The target is a DUF86 domain-containing protein from Nitrospirillum, possibly a single domain of it: MMRRSVILRLGDLREILDGISGITAGTAYPEFAESWGLQRAVERSLEMVSAAVRQLPPDVKAAEPDIPWRQIAAMGQLLHPPDRRVATRVLWNSVLEHLPPLSDAIDRLIVREESR

The starting design is an 81-residue minibinder: SKAALRREIRQLIESLRHMSPSIADVEDAIRRARAGLPQPPGSNYDASDTEAELRDDLEGLVSFEGVIIGLLAEVIAALLA

Backbone model:
């Protein structure tokens, strides 16, 4: 059903965000910038975040109006073609700017959807 | 290192080059939606995309372009320091 599907999708999104946090934990930017594998993992993970955000219903996103949902979705447009590379500094900035507030918002949304 | 900073500058400029076509595409989609015209076949946009949603997409892309420009300025300053 629609609400259960939203809860599952929010859970998937939280798992992706936790994964990004885990693989970037304790990493400084110079190390990230020299790690081909970490860059590829972050690229793929951010693309998955963007896709998941696009699939969330507008009323769910409206409950967290301070999250820049449109900017997060736009980032995926730039990452989607597999031969396109986004600057490593942009990838890193996206991680720092978006992941903590988005992770907190997803946790709140899960609680909200479970109590409905 | 200066070589790493120059590489980052090149990457940021390349990222900016991709922004212009993306912004132009959504601007055209907005003009068509406002005029009641169909979106072209193969477009990333279709009849379900309202003018309001397209303007939100444009705002997202412009905001991202601003972020990239700011990062470029920072890396240039670091190179010249």

The site combines helical target residues, including Tyr29, Arg70, Leu78, Arg89 and Val90, with a loop carrying Arg84 and Ala87. Binder helix 1 meets the loop, while helix 2 lies against the helical surface. All structures and binding outcomes here are computed, not measured. Each mutant is built on and compared with the parent sequence, the best design up to that point.

## Mutant 1

Mutant: p.Leu12Ala with p.Ile68Val; predicted classification: strongly affinity-reducing. In the parent, Leu12 on helix 1 rests against target Ala87, and Ile68 on helix 2 against target Val90. Shortening both probably loosens hydrophobic packing, although the mutant has no reliable modelled pose.

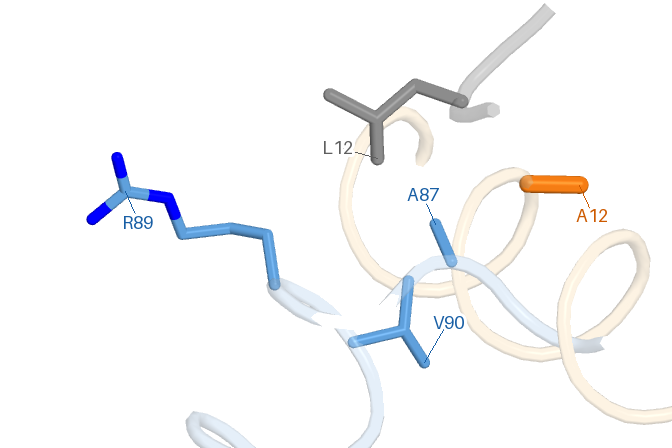
Binder p.Leu12Ala overlaid on the parent pose, with the old side chain gray, the new one orange, and target Ala87, Arg89 and Val90 blue. These views use one predicted model apiece and draw its polar contacts as dashes; the text counts only contacts that most of the models share.

## Mutant 2

Once p.Ser15Trp is introduced into helix 1, predicted binding becomes weaker. Ser15 hydrogen-bonds to the backbone of target Ala87, whereas tryptophan lies against target Leu78 and Val86. That packing, even with contacts gained elsewhere, apparently cannot replace the backbone bond.

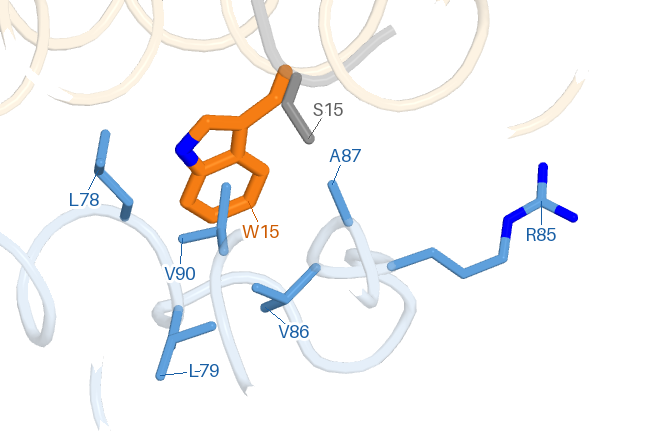
Binder p.Ser15Trp with target Leu78, Val86 and Ala87.

## Mutant 3

Predicted binding after p.Leu12Glu and p.Leu61Phe is far worse than that of the parent sequence. The original leucines contact target Ala87 and Ala74 from helices 1 and 2, respectively. Charge and extra bulk may suit these small nonpolar partners poorly, but the mutant's placement is uncertain.

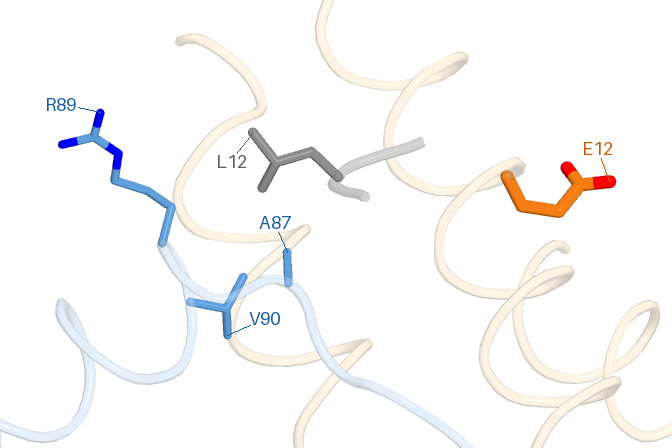
Binder p.Leu12Glu overlaid on the parent pose, with target Ala87, Arg89 and Val90.

## Mutant 4

Mutant: p.Glu8Trp; predicted classification: strongly affinity-reducing. Glu8 on helix 1 packs against and hydrogen-bonds to target Tyr29, and forms a salt bridge with target Arg89. No dependable pose emerges with tryptophan, suggesting that a large neutral ring cannot stand in for the carboxylate.

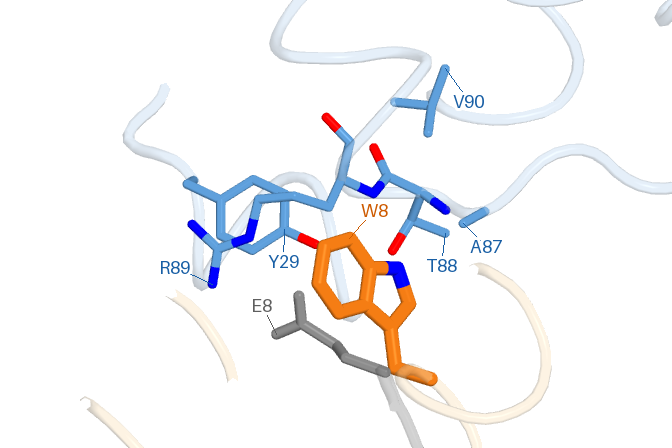
Binder p.Glu8Trp overlaid on the parent pose, with target Tyr29 and Arg89.

## Mutant 5

Once p.Ile13Arg is introduced into helix 1, predicted binding becomes tighter. Neither side chain contacts the target consistently. Binder Leu61 gains packing against target Gln77, but the contacts offer no direct explanation. This mutant becomes the parent sequence.

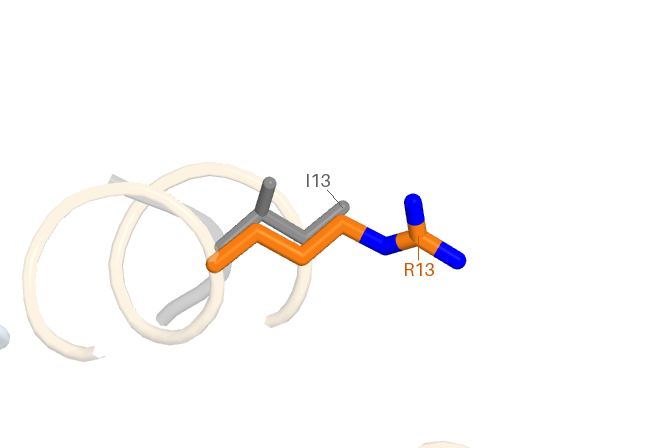
Binder p.Ile13Arg, with no target residue near enough to draw.

## Mutant 6

Predicted binding after p.Glu8Phe and p.Asp56Pro is far worse than that of the parent sequence. The substitutions remove the acids that pair with target Arg89 and Arg70, and proline may also distort helix 2. The mutant cannot be placed reliably, and either change could be responsible.

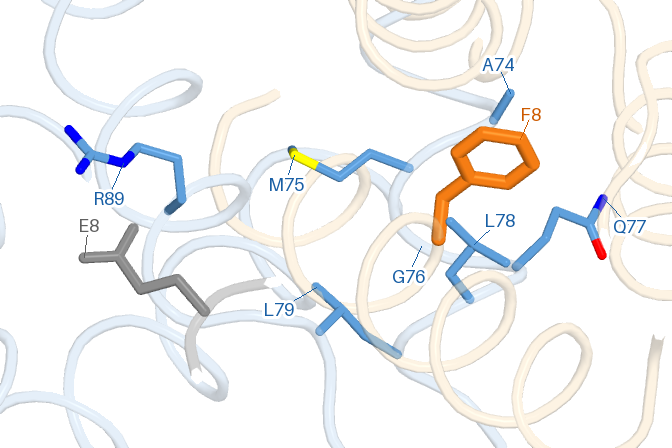
Binder p.Glu8Phe overlaid on the parent pose, with target residues including Leu78 and Arg89.

## Mutant 7

Mutant: p.Asp57Glu; predicted classification: affinity-neutral. Asp57 on helix 2 forms a salt bridge with target Arg54, while the longer glutamate hydrogen-bonds to target Gln77 instead. The exchange appears roughly even, and the parent keeps Asp57.

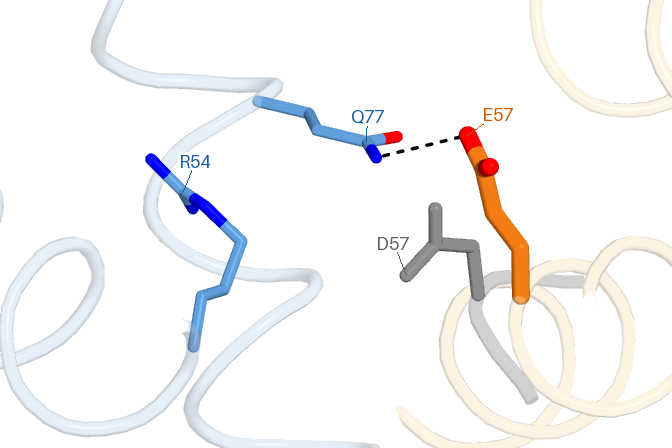
Binder p.Asp57Glu with target Arg54 and Gln77.

## Mutant 8

Once p.Ser15Asp and p.Asp49Asn are introduced, the design is expected to bind more tightly. Asp15 retains the hydrogen bond to the target Ala87 backbone and adds packing against target Leu78, Val86 and Ala87. Binder loop position 49 loses its salt bridge with target Arg54. Elsewhere, binder His18 gains a hydrogen bond to target Arg84, while binder Gln11 stops bonding to target Thr88.

Unlike tryptophan at position 15, aspartate adds packing without sacrificing the backbone bond. That may explain the gain, though neither substitution is tested alone. Both enter the parent sequence.

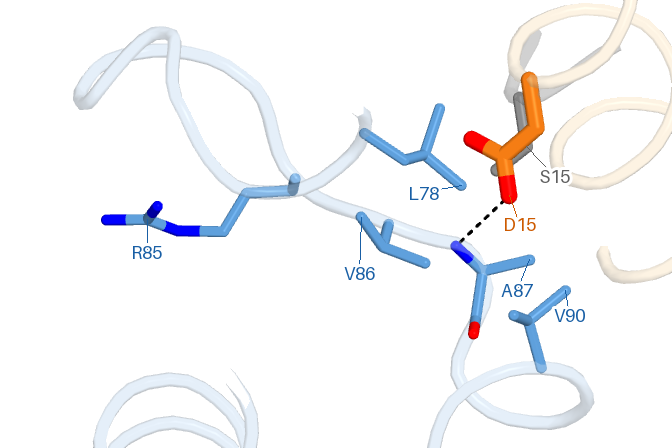
Binder p.Ser15Asp with target Leu78, Val86 and Ala87.

## Mutant 9

Predicted binding after p.Asp56Asn and p.Glu59Lys is much worse than that of the parent sequence. Both original helix 2 acids form salt bridges with target Arg70. Their replacements still touch it, and Asn56 hydrogen-bonds to it, but the charge pairing is gone and Lys59 may repel it. Contact alone seems insufficient here.

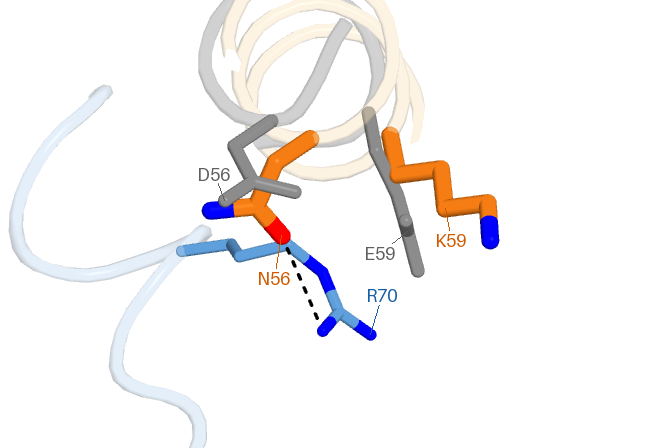
Binder p.Asp56Asn and p.Glu59Lys with target Arg70.

## Mutant 10

Mutant: p.Glu27Gln; predicted classification: affinity-neutral. This helix 1 position has no persistent target contact before or after. Binder His18 loses its hydrogen bond to target Arg84 at no evident cost. The substitution is not retained.

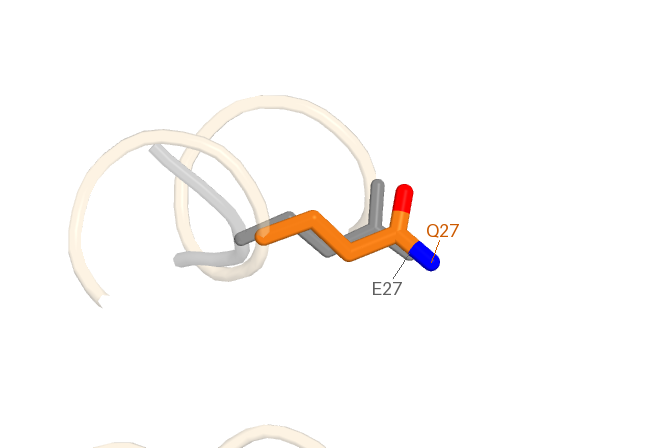
Binder p.Glu27Gln, with no target residue near enough to draw.

## Mutant 11

Once p.Gln11Glu and p.Leu71Glu are introduced, modelled binding becomes far weaker. On helix 1, Glu11 keeps the contact with target Ala87 and adds hydrogen bonds to target Thr88. On helix 2, Leu71 packs against target Arg89, Val90 and Asn93; Glu71 still touches the arginine and hydrogen-bonds to the asparagine, but leaves the valine. Replacing this hydrophobic contact with a charge is a plausible cause, though it is not isolated.

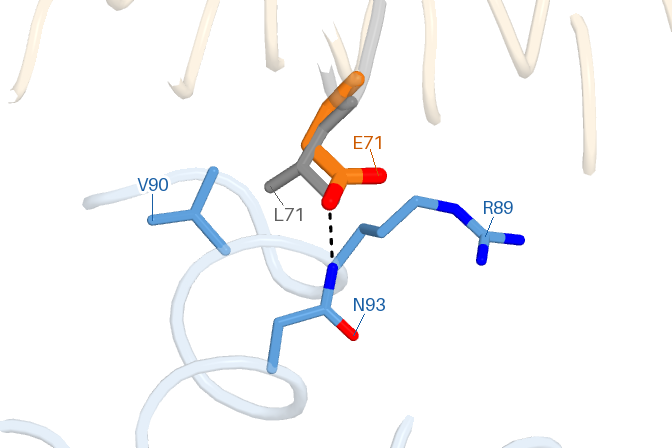
Binder p.Leu71Glu with target Arg89, Val90 and Asn93.

## Mutant 12

Predicted binding after p.Glu8Trp and p.Val75Trp falls far below that of the parent sequence. Glu8 engages target Tyr29 and Arg89, whereas Val75 on helix 2 only grazes that arginine. The mutant yields no trustworthy pose. Since p.Glu8Trp alone is already very damaging, little can be inferred about Trp75.

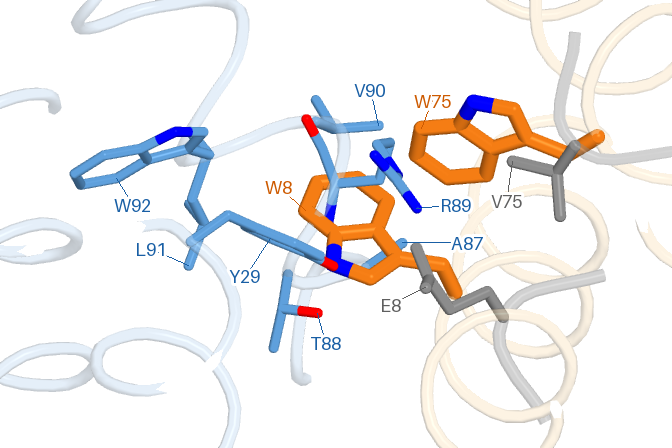
Binder p.Glu8Trp and p.Val75Trp overlaid on the parent pose, with target Tyr29, Arg89 and Trp92.

## Mutant 13

Mutant: p.Ser22Asn with p.Phe64Leu; predicted classification: affinity-enhancing. On helix 2, Phe64 contacts target Met75, Leu78 and Val90; Leu64 gives up the valine but adds target Gln71 and Ala74. On helix 1, position 22 goes from no stable contact to brushing target Gln77. Binder Gln11 and His18 gain hydrogen bonds to the backbones of target Thr88 and His80, respectively, and binder Met19 meets target Leu78.

The smaller leucine may let both helices settle more closely, although Asn22 could also contribute. Both substitutions are carried forward.

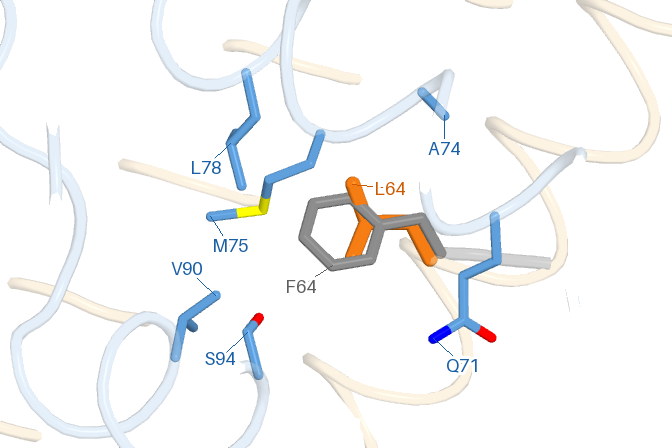
Binder p.Phe64Leu with target Gln71, Ala74, Met75, Leu78 and Val90.

## Mutant 14

Once p.Glu8Ile and p.Asp15Val are introduced, the design is predicted to bind much more weakly. In the parent, these helix 1 acids pair with target Arg89 and Arg84 and hydrogen-bond to target Tyr29 and the Ala87 backbone. Nonpolar side chains can do neither, which probably explains the loss, though the mutant's binding geometry is unresolved.

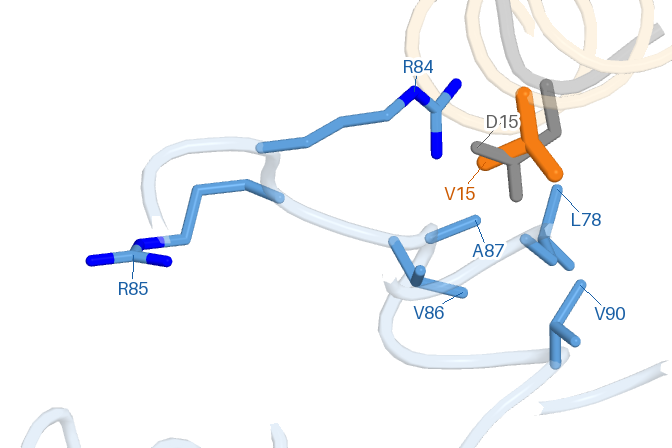
Binder p.Asp15Val overlaid on the parent pose, with target Leu78, Arg84, Val86 and Ala87.

## Mutant 15

Computed binding after p.Leu5Ile and p.Leu12Asn is far worse than that of the parent sequence. On helix 1, Leu5 only skims target Arg89, while Leu12 sits against target Ala87. The mutant has no reliable pose. Large losses accompany alanine, glutamate and asparagine at position 12, suggesting that a sizeable hydrophobic side chain matters, although each comes with a second substitution.

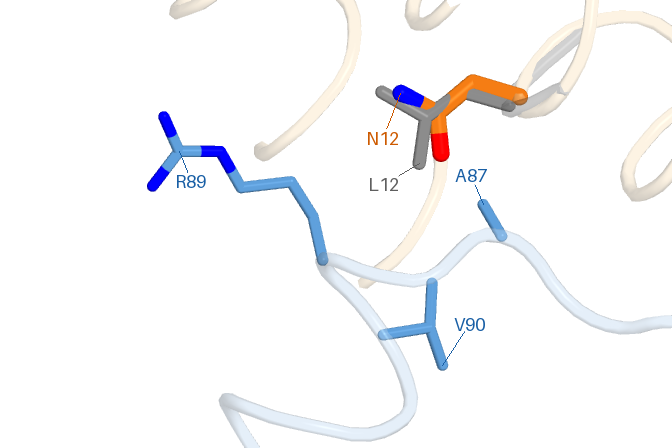
Binder p.Leu12Asn with target Ala87, Arg89 and Val90.

## Mutant 16

Mutant: p.Leu5Glu with p.His18Trp; predicted classification: affinity-neutral. Position 5 loses its marginal contact with target Arg89. Further along helix 1, His18 hydrogen-bonds to target Arg84 and the His80 backbone. Trp18 loses those bonds, keeps packing against target Leu78 and Arg84, and adds target Gln77 and Pro81. Broader packing may offset the lost polar contacts. Neither substitution is kept.

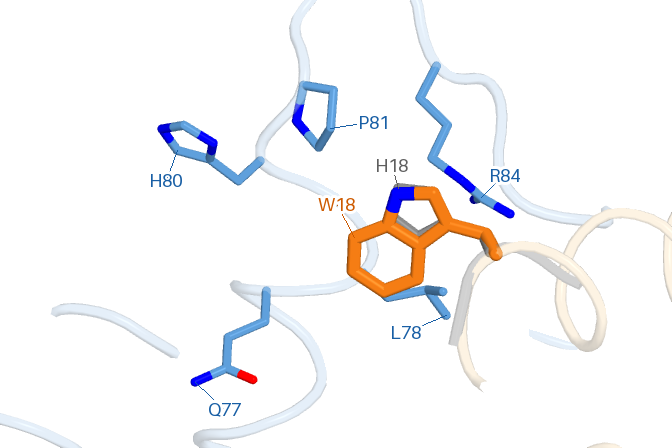
Binder p.His18Trp with target Gln77, Leu78, His80, Pro81 and Arg84.

## Final design and target preferences

The best design overall is mutant 13: SKAALRREIRQLREDLRHMSPNIADVEDAIRRARAGLPQPPGSNYDASNTEAELRDDLEGLVSLEGVIIGLLAEVIAALLA

It carries p.Ile13Arg, p.Ser15Asp, p.Ser22Asn, p.Asp49Asn and p.Phe64Leu. Its predicted binding is far better than that of the starting design, and its interface is modelled with confidence.

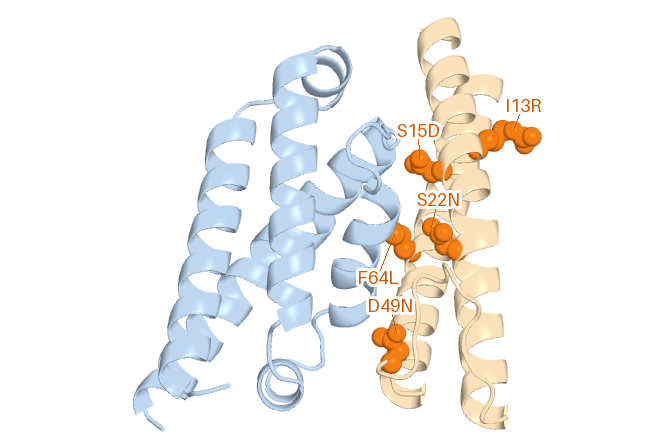
The final complex, with the target pale blue, the binder pale orange and side chains that differ from the start as orange spheres.

The predictions favor acidic binder residues facing the target's arginines. Glu8, which engages target Tyr29 and Arg89, has the clearest support. Asp56 and Glu59 pair with target Arg70, and Asp15 reaches target Arg84 while hydrogen-bonding to the Ala87 backbone. Salt bridges to target Arg54 appear more dispensable.

They also favor leucines on the nonpolar surface: Leu12 against target Ala87, Leu61 against target Ala74, Leu64 against target Met75 and Leu78, and Leu71 against target Val90. These preferences rest on paired substitutions and are less certain. Binder position 18 appears to accept histidine or tryptophan, and Arg13 is favored without a steady contact.

The models argue against nonpolar residues at binder position 8, side chains that give up the backbone bond at 15, removing the negative charge at 56 and 59, shrinking Leu12, and making positions 12 or 71 polar.